The surface in play is a mixed one. On the copper chaperone PCu(A)C from Alphaproteobacteria, loop, strand and helix residues place small greasy side chains beside acidic and polar ones, and a minibinder of 88 residues, built from three helices, covers them. Every structure here, and every verdict of better, worse or unchanged, is a computed estimate, not a measurement.

Target sequence: MHLAFPLAASTAALLALAGCGDPQPLYVDGGYVRLNANPSGPSAAYFTIHGGDKPVVLRDITTDAAVRLEMHESKTQNGMASMEEIDTVDVPAGEKITFAPGGKHIMLWQINPQAVAAGKMTFTFIFSNGDRILADAVIENPDGSASAAGNTTAANAAADEHAGH
Starting binder sequence: SPLEEWLEALMDKLMERLMRIAAANPGFFEREQGQEGGESPLFRALRGLYRLYREVKRLLRRNPDPAEIREKLREFLRRYEEIVAALQ

In the starting model, the binder's F43 sits against the target's A65, A66, V67 and N112, while L46 meets V67 and Y50 meets R68. Binder R47 and R51 hydrogen-bond the target's backbone at D64 and T63 respectively, and R51 also forms a salt bridge with D64. Farther along helix 3, R54 and R58 pair with target D60, and R61 with D87. From the other two helices, M19 touches S40, F29 touches Q110, E30 touches P113 and Q33 touches Q114. Each step changes the running best, which at first is this design.

What do D to E at position 12 and M to N at position 19 do together? Both sit on binder helix 1. D12 has no lasting contact, and M19 rests on the target's S40.

Prediction: Predicted affinity is higher, and both substitutions join the running best. E12 now forms a salt bridge with target R68, while N19 hydrogen-bonds the S40 backbone and Q110. A polar side chain probably suits this polar patch, though the step does not separate the two changes.

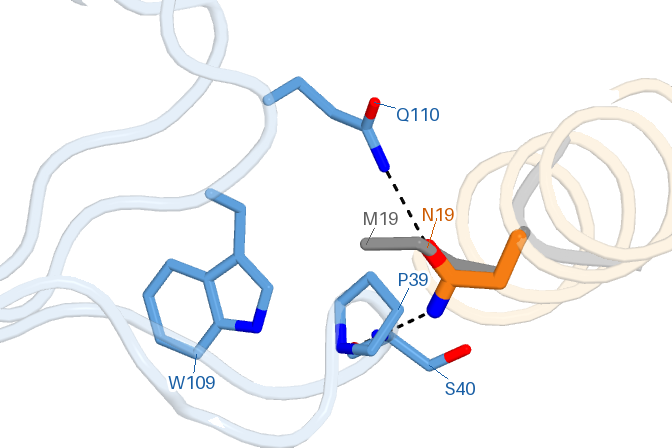
Close-up of M to N at position 19, with the old side chain gray, the new one orange and target residues P39, S40, W109 and Q110 blue. Only one of the repeated predictions is pictured each time, with dashes for its possible hydrogen bonds; only those that persist from model to model count as bonds in the text.

What follows from R to Q at position 47? This helix 3 arginine hydrogen-bonds the backbone of target D64 and lies against that residue.

Prediction: The substitution is predicted to impair binding by a large margin, so the running best stays put. Q47 reaches the backbone of target T63, D64 and A66, but binder R51 loses its hydrogen bond to T63. The likely cost is the positive charge beside acidic D64.

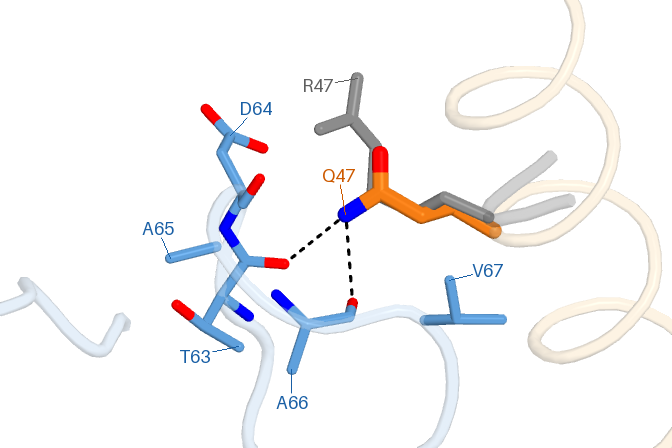
Close-up of R to Q at position 47, near target residues T63, D64, A65, A66 and V67.

And R to F at position 47, where the same arginine contacts D64?

Prediction: A large predicted loss; the substitution is dropped. The model no longer places the binder dependably, so no new contacts can be read. Phenylalanine has neither the charge nor the hydrogen-bonding ability of arginine, which may be why.

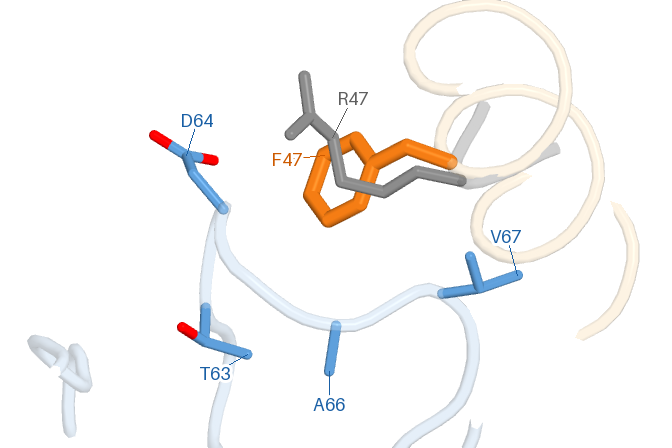
Close-up of R to F at position 47, near target residues T63, D64, A66 and V67.

How does the binder respond to E to L at position 39 with R to F at position 51? E39, in the loop before helix 3, only grazes target D64 and N112. R51 hydrogen-bonds the T63 backbone and forms a salt bridge with D64.

Prediction: Binding is predicted to weaken greatly, and the running best is unchanged. Again the placement is too uncertain to read contacts. F51 cannot form the salt bridge, a plausible cause, but the share due to L39 is unknown.

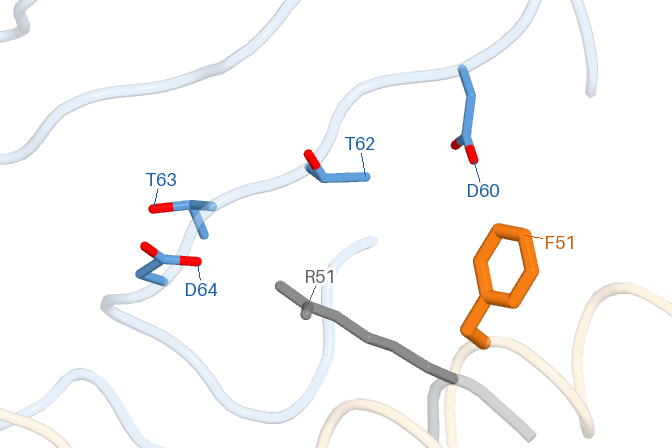
Close-up of R to F at position 51, near target residues D60, T62, T63 and D64.

What if E to Q at position 12, E to V at position 39 and R to F at position 47 come together? E12 holds a salt bridge with target R68, E39 grazes D64 and N112, and R47 contacts D64.

Prediction: This trio is predicted to diminish binding sharply, and none of it is kept. No reliable placement emerges. F47 alone had a similarly large predicted cost, so it may be enough to explain the result; the other two remain unresolved.

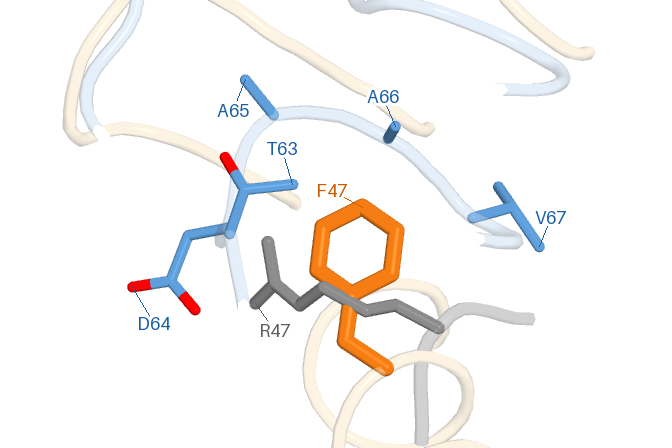
Close-up of R to F at position 47, near target residues T63, D64, A65, A66 and V67.

What do N to T at position 19, F to A at position 43 and R to F at position 61 bring? N19 bonds with target S40 and Q110, F43 covers A65, A66, V67 and N112, and R61 forms a salt bridge with D87.

Prediction: Predicted affinity is much lower, and the running best stands. The binder's position cannot be trusted in this model. Alanine is far smaller than phenylalanine and would cover less of the greasy patch, but three simultaneous changes prevent a firm assignment.

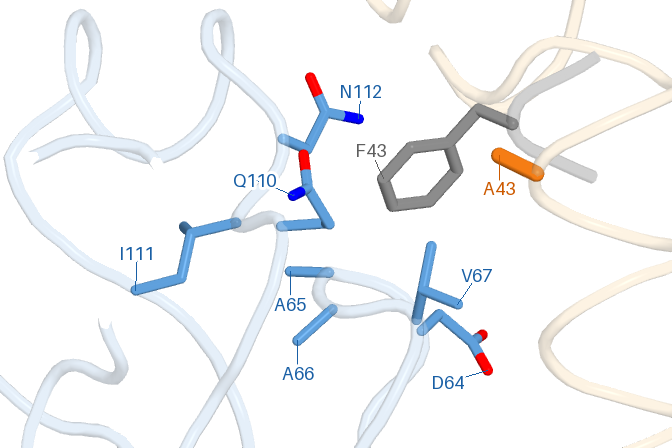
Close-up of F to A at position 43, near target residues D64, A65, A66, V67, Q110, I111 and N112.

How do M to E at position 15, F to H at position 43 and Y to D at position 50 fare? M15 lightly meets target V67 and R68, F43 covers the A65 to V67 stretch and N112, and Y50 lies on V67 and R68 while hydrogen-bonding E70.

Prediction: The combination is predicted to weaken binding severely, so it is discarded. No dependable pose is found. All three new side chains are more polar than the old ones, which probably suits the greasy contacts poorly; which matters most is not shown.

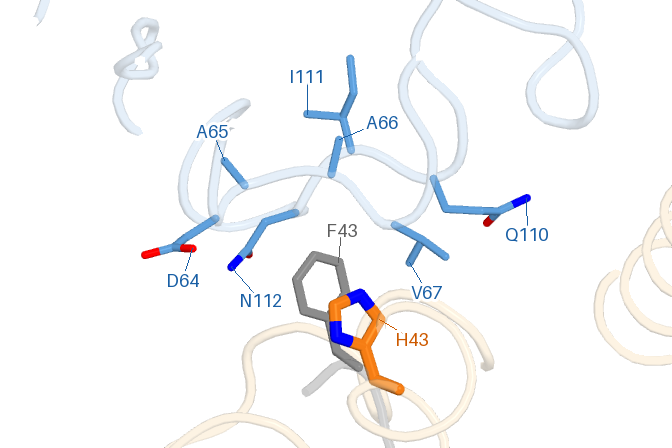
Close-up of F to H at position 43, near target residues D64, A65, A66, V67, Q110, I111 and N112.

What does R to I at position 51 do by itself? The arginine hydrogen-bonds the T63 backbone and forms a salt bridge with target D64.

Prediction: A large predicted loss, with the running best retained. The binder's placement becomes unreliable. Isoleucine is uncharged and cannot pair with D64, the likely reason, and here no second substitution clouds the comparison.

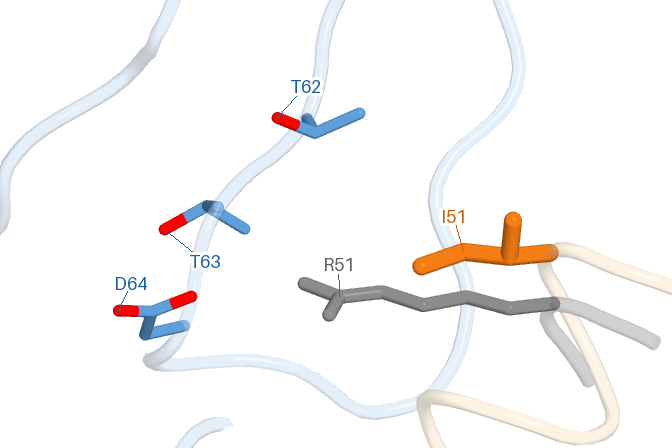
Close-up of R to I at position 51, near target residues T62, T63 and D64.

What about L to Y at position 18, F to M at position 29 and R to K at position 61? L18 has no lasting contact, F29 touches target Q110, and R61 forms a salt bridge with D87.

Prediction: The set is predicted to improve binding, and all three substitutions are carried forward. Y18 now meets target Q110, M29 moves to P113, and M15 gains contact with V67 and Q110. The backbone of G38 hydrogen-bonds Q114. Against that, K61 has no lasting contact, and the salt bridge from E12 to R68 disappears. The added contacts on helices 1 and 2 may outweigh these losses, but no single change can be credited.

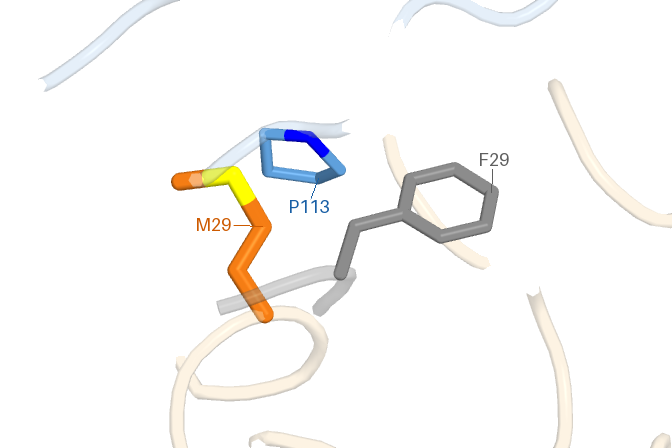
Close-up of F to M at position 29, near target residue P113, with the old binder laid onto the new pose.

What happens with E to M at position 39, L to Y at position 46 and R to Y at position 47? E39 grazes target D64 and N112, L46 rests on V67, and R47 contacts D64 and V67.

Prediction: Binding is predicted to be impaired heavily, and the running best does not move. No trustworthy pose results. Tyrosine at position 47 lacks arginine's positive charge, a likely contributor, though the three effects cannot be separated.

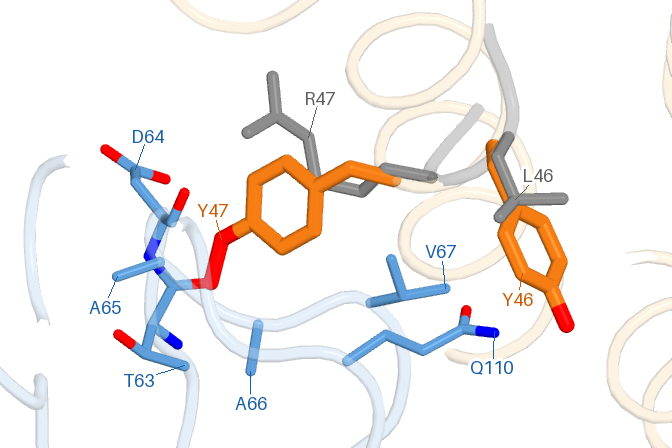
Close-up of R to Y at position 47 and L to Y at position 46, near target residues T63, D64, A65, A66, V67 and Q110.

What does R to S at position 58 do? In the running best, this helix 3 arginine no longer has a lasting target contact.

Prediction: There is a predicted gain, and S58 joins the running best. S58 touches nothing on the target either. Elsewhere, the backbones of Q35 and G38 gain hydrogen bonds to target Q114 and N112, while Q33 loses its contact with Q114. The contacts do not show how position 58 would cause this.

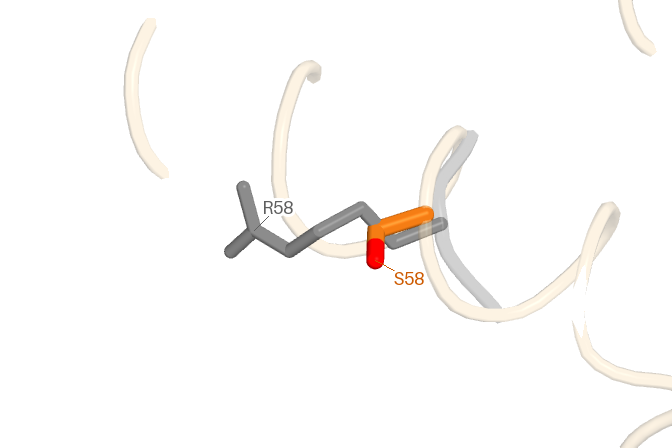
Close-up of R to S at position 58, with no target residue close enough to be drawn.

And M to E at position 15, Q to N at position 33 and R to E at position 51? M15 contacts target V67, R68 and Q110; Q33 touches P113 and hydrogen-bonds Q114 through its backbone; R51 bonds with T63 and D64.

Prediction: Predicted affinity is far lower, and all three are set aside. E15 gains a salt bridge with R68, N33 keeps the old contacts, and R47 forms a salt bridge with D64. E51, however, has no lasting contact. Its negative charge probably repels that of D64, although the step does not isolate it.

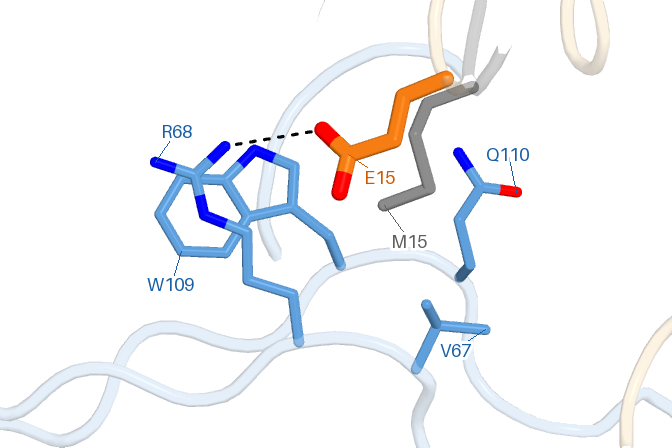
Close-up of M to E at position 15, near target residues V67, R68, W109 and Q110.

How does K to R at position 57 compare? This lysine on helix 3 has no lasting contact.

Prediction: The substitution is predicted to weaken binding, and K57 stays. R57 does form a salt bridge with target E85, but E32 loses its backbone hydrogen bond to Q114. The contacts give no clear account of why the exchange is unfavorable.

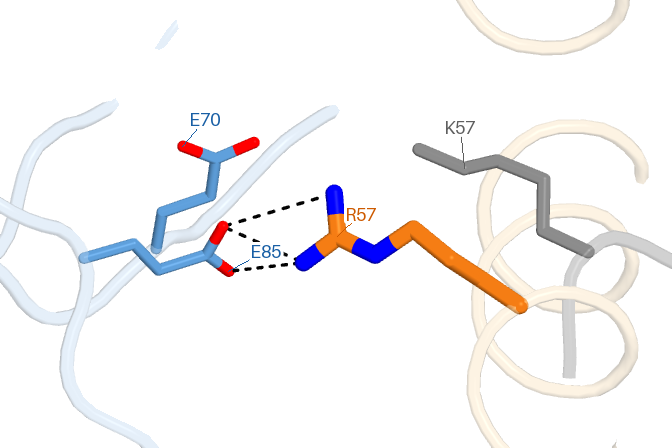
Close-up of K to R at position 57, near target residues E70 and E85.

What do R to Q at position 47 and Y to F at position 50 do as a pair? R47 contacts target D64 and V67, while Y50 lies on V67 and R68 and hydrogen-bonds R68.

Prediction: A large predicted loss, so the running best is kept. Q47 bonds to the A66 backbone and still touches V67, but no longer contacts D64. F50 keeps its greasy contacts without the hydrogen bond. Losing arginine's charge likely matters, as Q47 alone was also predicted to be much worse; the effect of F50 is not isolated.

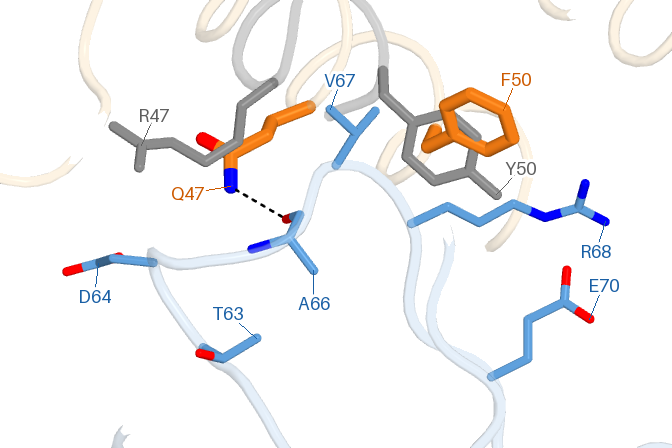
Close-up of R to Q at position 47 and Y to F at position 50, near target residues T63, D64, A66, V67, R68 and E70.

What if Y to F at position 50 is joined by K to R at position 61? Y50 contacts V67 and R68, including a hydrogen bond to R68; K61 has no lasting contact.

Prediction: The pair is predicted to diminish binding strongly, and neither change is adopted. The binder shifts on the target: R54 gains a salt bridge with D60, but M15 loses V67. F50 lacks the hydroxyl group needed to keep the bond to R68, a possible cause, though R61 changes too.

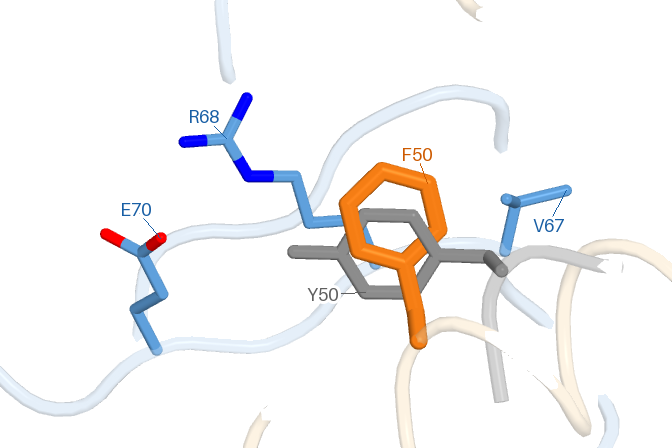
Close-up of Y to F at position 50, near target residues V67, R68 and E70.

What does R to V at position 54 bring? The arginine only brushes target L69 and E85.

Prediction: The substitution is predicted to strengthen binding, and V54 enters the running best. Valine has no lasting target contact, so the contacts leave the gain unexplained.

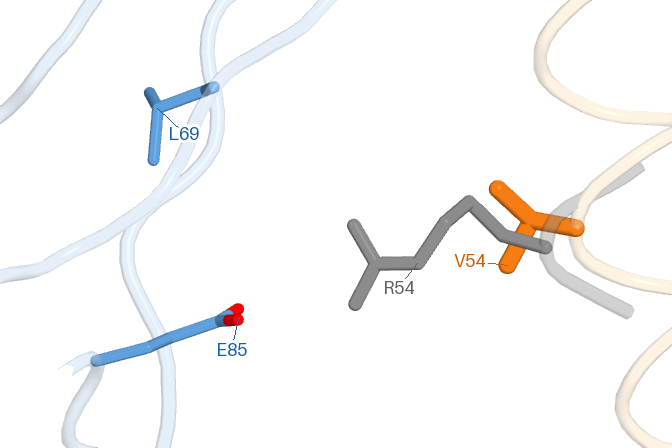
Close-up of R to V at position 54, near target residues L69 and E85.

What of E to V at position 32? On helix 2, E32 touches target P113 and hydrogen-bonds Q114 through its backbone.

Prediction: Predicted affinity is lower, and E32 remains. V32 has no lasting contact. Q33 gains Q114 but loses A117, and the backbone bond from Q35 to Q114 goes as well. Weaker engagement around this target helix may explain the loss.

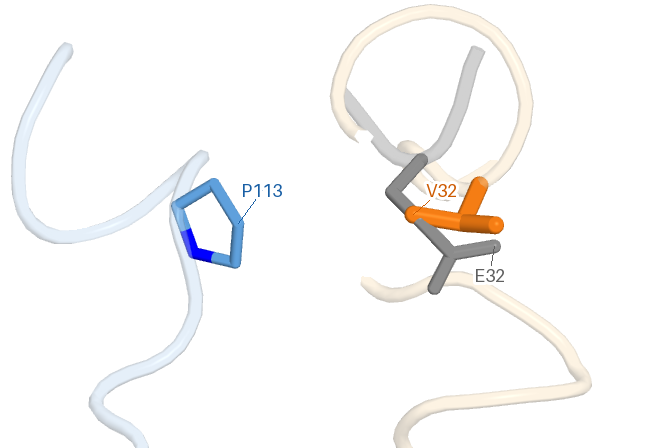
Close-up of E to V at position 32, near target residue P113.

Finally, what does M to L at position 29 do, where the methionine rests on target P113?

Prediction: Predicted binding is essentially unchanged, and M29 is kept. L29 touches P113 too, as might be expected of two greasy side chains of similar size.

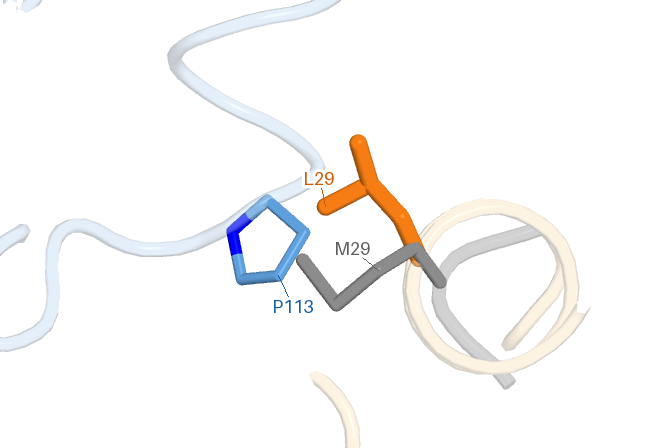
Close-up of M to L at position 29, near target residue P113.

The overall best is therefore the design reached with V54. Relative to the start it carries E12, Y18, N19, M29, V54, S58 and K61, and its predicted binding is far stronger.

Final binder sequence: SPLEEWLEALMEKLMERYNRIAAANPGFMEREQGQEGGESPLFRALRGLYRLYVEVKSLLKRNPDPAEIREKLREFLRRYEEIVAALQ

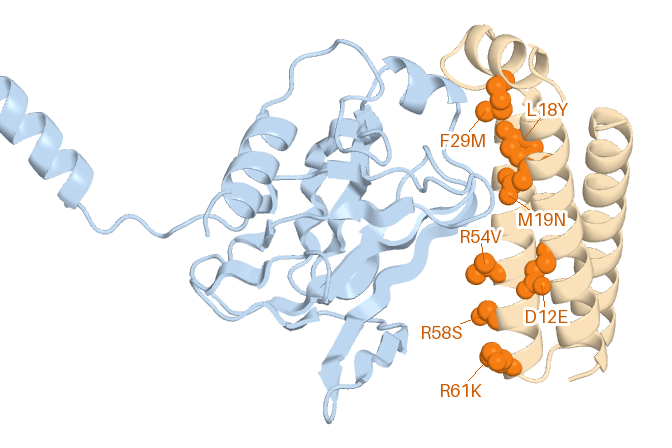
The whole final complex, target pale blue and binder pale orange, with side chains that differ from the start shown as orange spheres.

What does this target want from a binder? The predictions favor positive charge facing the target's D64. At position 47, Q and F each bring a large predicted loss alone, and Y does so in company. At position 51, I is costly alone, while F and E appear only in losing combinations. Arginine is the safest choice at both.

Beside these arginines, the A65 to V67 patch appears to want greasy side chains: F43, L46 and M15, with Y50 adding a hydrogen bond to R68. Substitutions at these four positions were tried only in combinations, so the advice is tentative. At the polar edge near S40 and Q110, N19 and Y18 belong to predicted gains, again without being isolated. Near P113, M and L serve equally well at position 29, and E32 is favored over V.

At the outer end of helix 3, more contact is not automatically better. S58 and V54 are predicted gains without lasting target contacts, whereas R57 is a predicted loss despite its new salt bridge. Above all, the predictions advise against giving up the charges opposite D64, and against trusting a new contact without asking what was lost elsewhere.